# Reshaping a nanobody's interface with a PemK/MazF toxin

The starting design was a nanobody modelled against a PemK/MazF family toxin from a type II toxin-antitoxin system of Kribbella.

Target sequence: MSGPTEEVPAMSLLGVPVRRPAIQTAYWMPHELYDETDDRDHPVLVVSVDEVTRMAQVVTRTSNVGAGGPRAVSHPPEPQLQLDKPGWWRVFKRHHVPWVHFADEDVDVLGKIDAKTWERVLQALTGTEGPL

Starting nanobody: QVQLQESGGGLVQPGGSLRLSCAASGDISSIFAVGWYRQAPGHQRELVAVKLEGRRAKYTESVKGRFTISRDNARKMVYLQMNSLKPEDTAVYYCNAQTLAAVLLGLEDGNYWGQGTQVTVSS

Backbone model:
């Protein structure tokens, strides 16, 4: 079994845990932690991790047909990740999430998405030049 | 640069209430986290309450249910409402504020402290 990912750093100056997110990995996250204006929680996918700023970028998953926006990436059900319905990654809109939010007690790790879908997400992100 | 100034401390009887205020000045738009610490004579400074943007407030166990941290951005204020006060709550209370970078990277730049306000709970 490969060793676990190294946790760096473990704590903020306020004594609140900081947890490094894993790229290609889906999480269940209260919407307040990535988009205060949303009215419901969505699975999020970590598409970049910035070691210097300790920020991550995520995209959300919707199961509503047609709600994926431009260049949406379909993702078949992946029940092992608790993704029981077909969905679409909304690559058009990235959210910036500080690492400290990944340590919130209400955040669940769902798991790494399959490589084929991940490659399609990376390809779709190449065409998005929104603010970083 | 952010400057913090606490007020609202004083002498109160057990079971009483106080509201501590922390006035912030300067560029408060960069502040991601606010908190209150306390230090009694002969003891280490301890975290009392903390509130990060986007997350629920967290409290040390001995004050849960009695203390409430809040932030009023329009007035540039941070508060600590302290109810059901006990002699063990006697301490100097310090307001703390941190930028997002300070929280994430452990930097002292962007980590701001007030000068403290005394709370004394005594019969």
């Amino acid at each position: 079994m490969s060793g676990p990912t190294e946790e760096v750093p473990a704590m903020s100056l306020l004594g609140v845990p900081v947890r490094r997110p894993a790229i290609q990995t889906a999480y269940w996250m209260p919407h307040e932690l990535y988009d205060e204006t949303d009215d419901r929680d969505h699975p999020v996918l970590v598409v970049s991790v910035d070691e210097v700023t300790r920020m991550a970028q995520v995209v959300t998953r919707t199961s509503n047909v047609g709600a994926g926006g431009p260049r949406a990436v379909s993702h078949p059900p992946e029940p092992q990740l608790q993704l029981d319905k077909p969905g679409w990654w909304r690559v058009f809109k990235r959210h910036h999430v500080p690492w400290v939010h990944f340590a919130d007690e209400d955040v669940d790790v769902l798991g790494k998405i399959d490589a084929k879908t991940w490659e399609r997400v990376l390809q779709a992100l190449t065409g998005t030049e929104g603010p970083l | 640069q952010v400057q913090l100034q606490e007020s609202g401390g004083g002498l109160v009887q057990p079971g009483g209430s106080l509201r501590l205020s922390c006035a912030a000045s300067g560029d408060i738009s960069s502040i991601f986290a606010v908190g209150w610490y306390r230090q009694a004579p002969g003891h280490q400074r301890e975290l009392v309450a903390v509130k990060l943007e986007g997350r629920r407030a967290k409290y040390t166990e001995s004050v849960k249910g009695r203390f409430t941290i809040s932030r009023d951005n329009a007035r540039k204020m941070v508060y600590l409402q302290m109810n059901s006060l006990k002699p063990e709550d006697t301490a100097v209370y310090y307001c703390n504020a941190q930028t997002l970078a300070a929280v994430l990277l452990g930097l002292e730049d962007g980590n701001y402290w007030g000068q403290g306000t005394q709370v004394t709970v005594s019969s």

Numbering runs sequentially along each chain, not by an antibody scheme. In CDR1, Phe32 rested on the target's helical Val100 and His101. In CDR2, Arg55 and Arg56 formed salt bridges with an acidic target loop (Asp104, Glu105 and Asp106), while Leu52 met target Val16 and Val100. The CDR3 residues Leu100, Leu104 and Leu105 together covered target Arg54, Pro98 and Val100. Nanobody Tyr37, Val50, Gln98 and Asn111 lined the target loop bearing Leu13 and Leu14.

All structures and binding effects described here, however plausible, were computed rather than measured.

## 1. G54K, V103I and N111I

Combining G54K, V103I and N111I greatly improved the modelled interface. In CDR2, Gly54 had only grazed target Glu32 and Leu33, whereas lysine lay against Glu32 and Glu36 and formed a salt bridge with the latter. In CDR3, the larger Ile103 replaced valine's marginal contacts with packing on target Val16 and Val100. Position 111 lost its hold on target Leu13.

Elsewhere, nanobody Leu104 gained target Trp99, while Val50, Leu52 and Gln98 each lost a contact. Charge pairing and fuller hydrophobic packing may both have helped, but this variant could not separate them. It became the current lead.

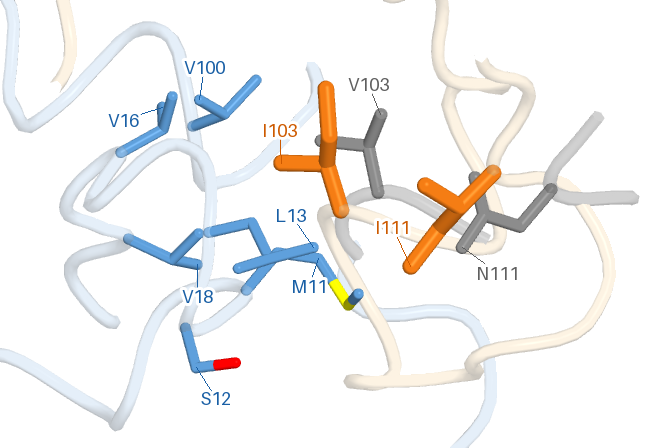
V103I and N111I, with old side chains in gray, new ones in orange, and target residues including Leu13, Val16 and Val100 in blue. Each close-up shows one of several predicted models, with close polar atoms joined by dashes; the description keeps to bonds found in a majority of the models.

## 2. L52W, I103F and L104D

With L52W, I103F and L104D, the nanobody was far less likely to bind, by the model. Trp52 still met target Val16, and Phe103 kept Val16 while trading Val100 for Leu14. Nanobody Leu104 had packed against target Arg54, Pro98, Trp99 and Val100, with its backbone hydrogen-bonded to Arg54. Aspartate offered only a salt bridge to that arginine.

The pose shifted, and nanobody Arg55 lost its hydrogen bond to target Val100. Placing a charge in a largely hydrophobic patch was a plausible cause, though the bulky aromatics may have contributed. The lead was unchanged.

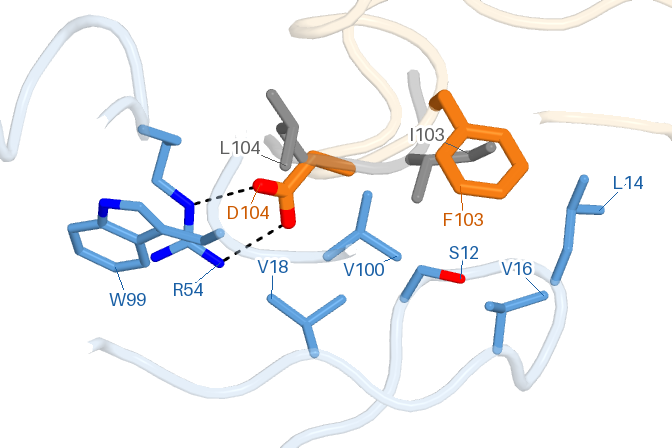
L104D and I103F beside target Leu14, Val16, Arg54, Trp99 and Val100.

## 3. R55K and L100F

The modelled interface deteriorated sharply with R55K and L100F. In the lead, Arg55 contacted target Leu33 and His101, paired with Asp104 and hydrogen-bonded to the Val100 backbone, while nanobody Leu100 sat on target Pro98. The variant could not be placed reliably, so its contacts were unknown and neither mutation could be singled out. Both were dropped.

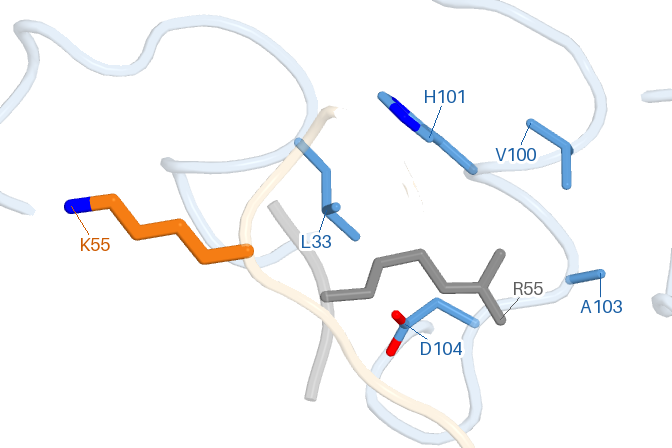
R55K with target Leu33, Val100, His101 and Asp104.

## 4. L104F

L104F alone made binding much less likely, by the model, and was discarded. No dependable pose emerged. Since phenylalanine is also hydrophobic, the result suggested that shape mattered: a rigid ring may not fit where leucine nestled among target Arg54, Pro98, Trp99 and Val100.

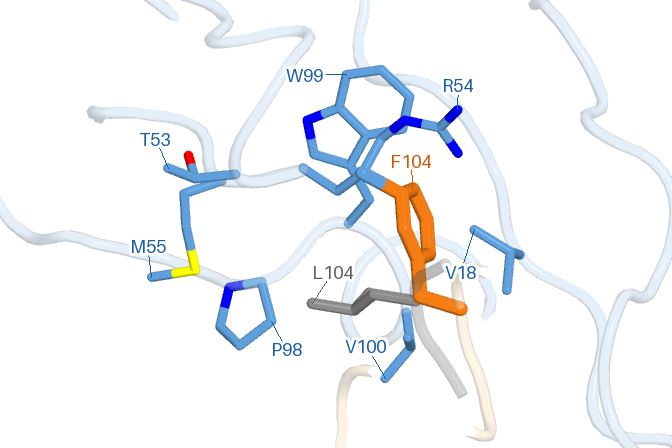
L104F with target Arg54, Pro98, Trp99 and Val100.

## 5. L100P

After L100P, the modelled interface deteriorated severely, and the lead stood. Leucine had rested on target Pro98, but the variant's placement was uncertain. Proline restricts the backbone and lacks an amide hydrogen, so it may have distorted CDR3 as well as removing leucine's packing.

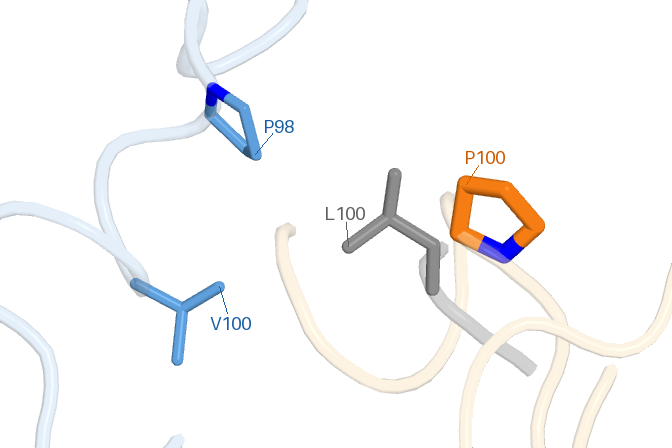
L100P near target Pro98 and Val100.

## 6. A102S and L107V

Two CDR3 mutations, A102S and L107V, improved the modelled interface. Position 102 had no stable target contact before or after. Val107 brushed target Leu13, which leucine had not steadily reached, and neighbouring Glu108 now packed against that same residue. A subtle loop adjustment was possible, but the contacts explained little. Both mutations entered the current lead.

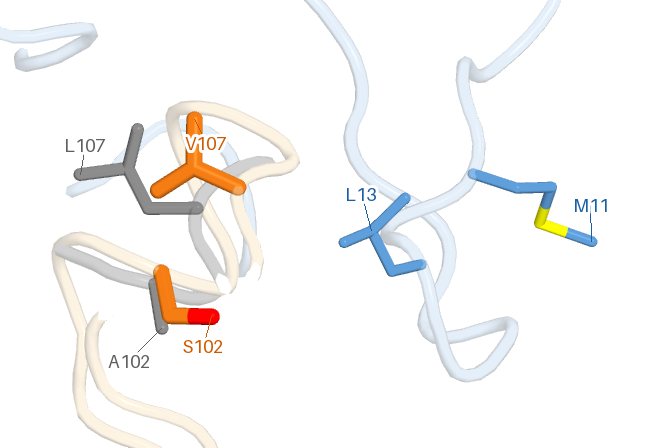
L107V and A102S near target Met11 and Leu13.

## 7. K54G

K54G restored the original glycine and left the nanobody far less likely to bind, by the model. The salt bridge to target Glu36 vanished, leaving only glancing contacts, and nanobody Arg56 lost its pairing with target Glu105. This reversal isolated one mutation from the first variant, supporting the value of a long, positive side chain beside these glutamates. Lys54 stayed.

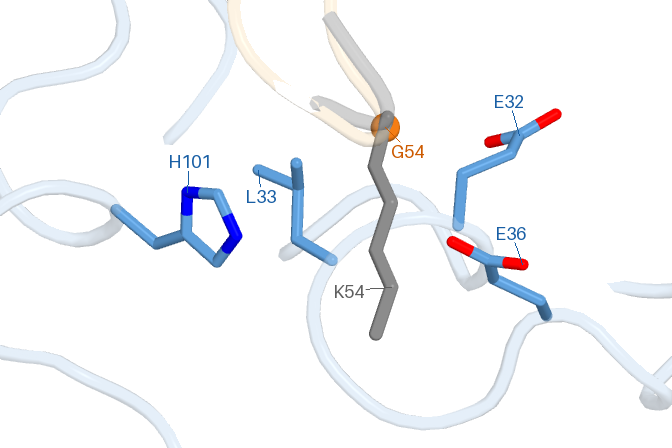
K54G with target Glu32, Leu33, Glu36 and His101.

## 8. G106R

G106R left the modelled interface essentially unchanged in quality. This CDR3 glycine had skimmed target Leu13, while arginine lay along Met11, Ser12 and Leu13 and hydrogen-bonded to the Met11 backbone. The added contacts brought no clear predicted benefit, perhaps because ordering a long side chain carries its own cost. The lead kept glycine.

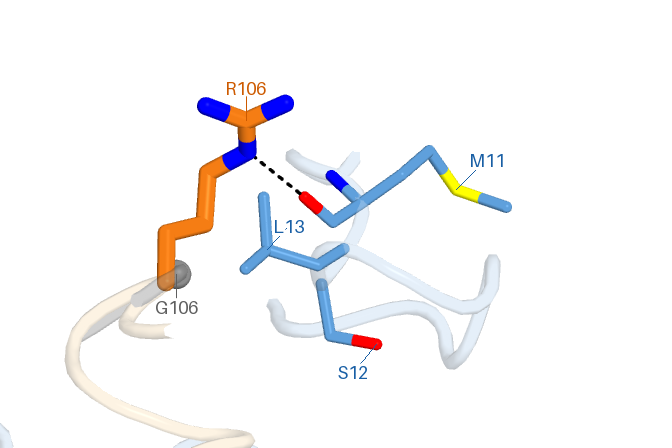
G106R alongside target Met11, Ser12 and Leu13.

## 9. R55S and L104K

Pairing R55S with L104K caused a large deterioration of the modelled interface, and neither was kept. There was no trustworthy pose to inspect. Serine was probably too short to replace arginine's reach to target Asp104, while lysine would bring a positive charge to the hydrophobic patch beside target Arg54. Either could have been responsible.

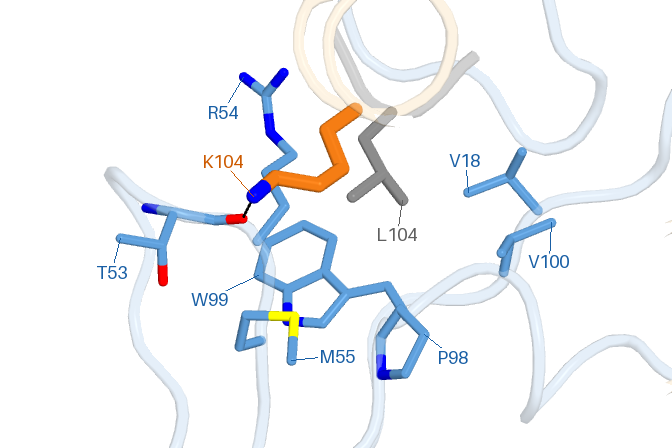
L104K with target Arg54, Pro98, Trp99 and Val100.

## 10. F32Y, R56N and E108F

By the model, the variant carrying F32Y, R56N and E108F was less likely to bind. Tyr32 kept target Val100 and exchanged packing on His101 for a hydrogen bond. Phe108 met target Leu13, as glutamate had. Neutral Asn56, however, lost the salt bridges to target Glu105 and Asp106.

Nanobody Arg55 picked up Asp106 but lost its contacts with target Val100 and His101. Disturbed pairing along the acidic loop was a reasonable explanation, though R56N was not tested alone. The lead was retained.

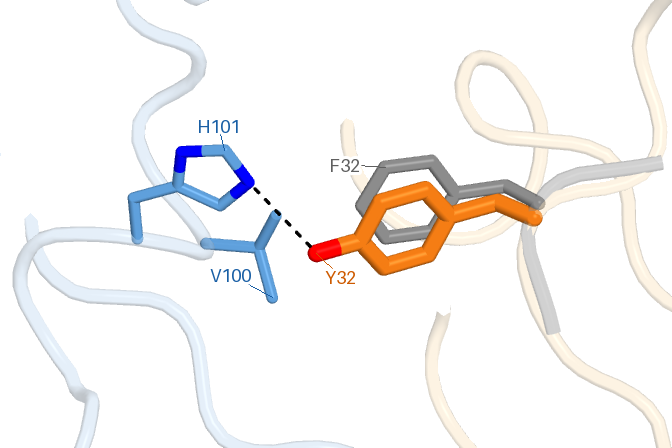
F32Y beside target Val100 and His101.

## 11. V50I

The modelled interface improved with V50I. In the current lead, this CDR2 valine had no steady target contact, whereas isoleucine just reached target Val16. The extra carbon may have filled a small gap or steadied the nanobody itself, but so light a contact did not settle the reason. This variant became the lead.

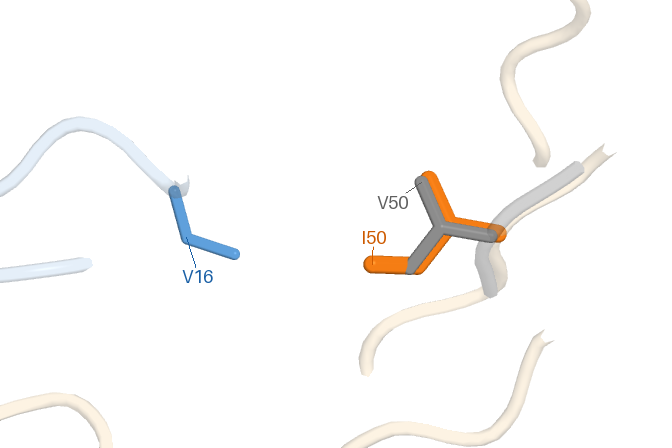
V50I near target Val16.

## 12. N96Y

N96Y, at the base of CDR3, made binding less likely, by the model. Tyrosine packed against target Leu14, which asparagine had only grazed, but nanobody Gln98 lost its own contact there. The ring seemed to displace an existing interaction, and it was not carried forward.

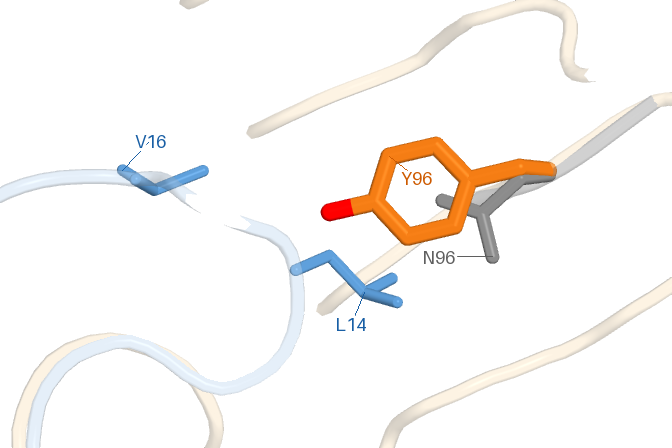
N96Y near target Leu14 and Val16, with the old nanobody laid onto the new pose.

## 13. R55K

On its own, R55K made the modelled interface deteriorate greatly. Lysine preserved the salt bridge to target Asp104 but lost Leu33, His101 and the hydrogen bond to the Val100 backbone. Nanobody Phe32 also lost target His101. Charge alone appeared insufficient: arginine's broad, flat guanidinium group can pack and donate hydrogen bonds in several directions at once. Arg55 remained.

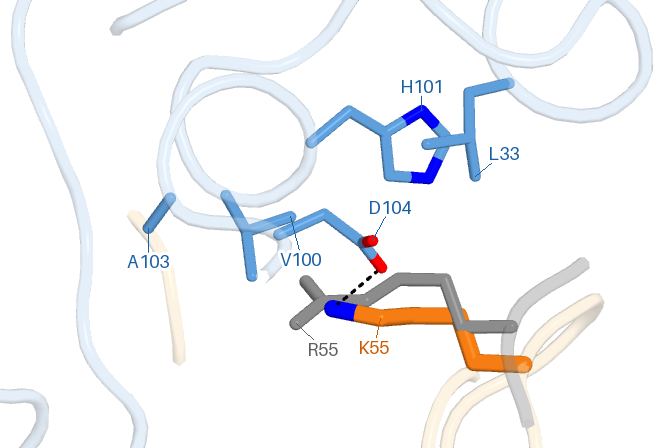
R55K among target Leu33, Val100, His101 and Asp104.

## 14. L104V

L104V lowered the modelled likelihood of binding and was set aside. Valine kept the backbone hydrogen bond to target Arg54 and the packing on Arg54 and Val100, but no longer reached Pro98 or Trp99. A new contact between nanobody Lys58 and target Glu105 did not compensate. Read alongside L104F, this suggested a site suited to leucine's length and shape.

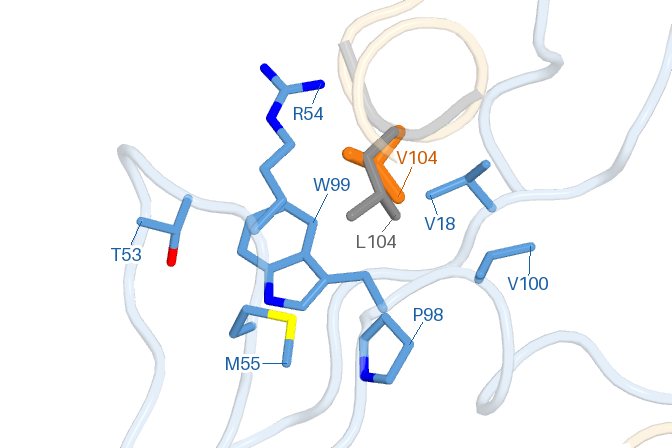
L104V with target Arg54, Pro98, Trp99 and Val100.

## 15. I50K, K58N and L105D

Together, I50K, K58N and L105D made binding far less likely, by the model, and the lead held. Previously, Ile50 and Lys58 had lightly touched target Val16 and Glu105, respectively, and Leu105 had rested on target Arg54. The variant had no reliable placement. Charging two hydrophobic positions may have been costly, but the individual effects stayed unresolved.

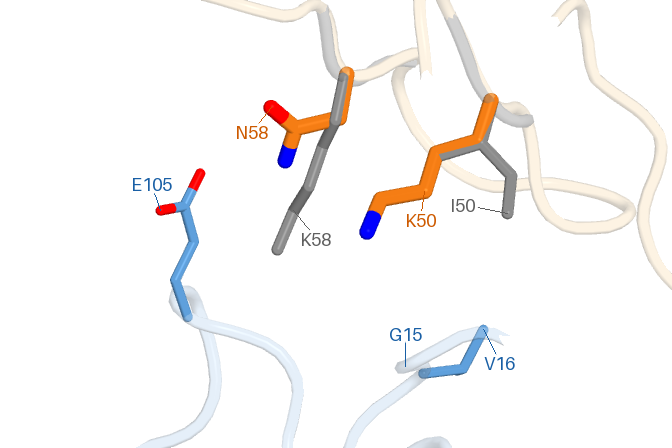
I50K and K58N near target Gly15, Val16 and Glu105, with the variant laid onto the earlier design's pose.

## The final design

Variant 11 was the best overall, carrying V50I, G54K, A102S, V103I, L107V and N111I. Its interface was confidently predicted, and by the model it was far more likely to bind than the starting design.

Final nanobody: QVQLQESGGGLVQPGGSLRLSCAASGDISSIFAVGWYRQAPGHQRELVAIKLEKRRAKYTESVKGRFTISRDNARKMVYLQMNSLKPEDTAVYYCNAQTLASILLGVEDGIYWGQGTQVTVSS

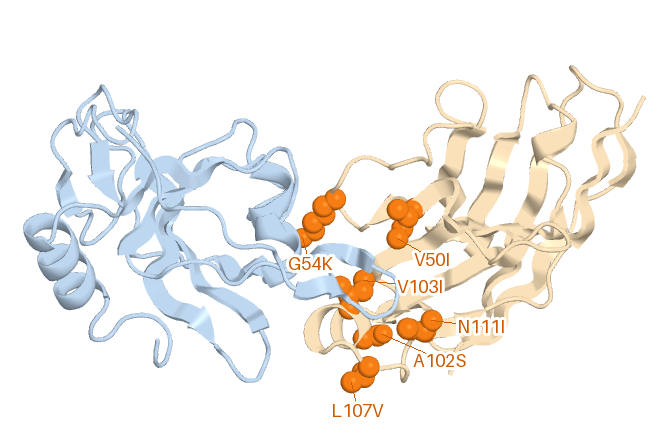
The final complex, with the target in pale blue, the nanobody in pale orange and side chains that differ from the start as orange spheres.

## What this target wants from a binder

The predictions favored a positive CDR2 facing the target's acidic residues: Lys54 beside Glu32 and Glu36, Arg55 at Asp104 and the Val100 backbone, and probably Arg56 at Glu105 and Asp106.

They also favored closely fitted hydrophobic side chains, especially nanobody Leu104 against target Arg54, Pro98, Trp99 and Val100. Nanobody Phe32, Leu100, Ile103 and Leu105 extended that surface, with isoleucine preferred to valine at position 50. Nanobody Gln98, Glu108, Ile111 and Trp113 covered target Leu13 and Leu14.

In the nanobody, the predictions argued against glycine at 54, even a conservative lysine at 55, tyrosine at 96, proline at 100, and smaller, aromatic or probably charged residues at 104. Extra contacts alone did not ensure a better modelled interface.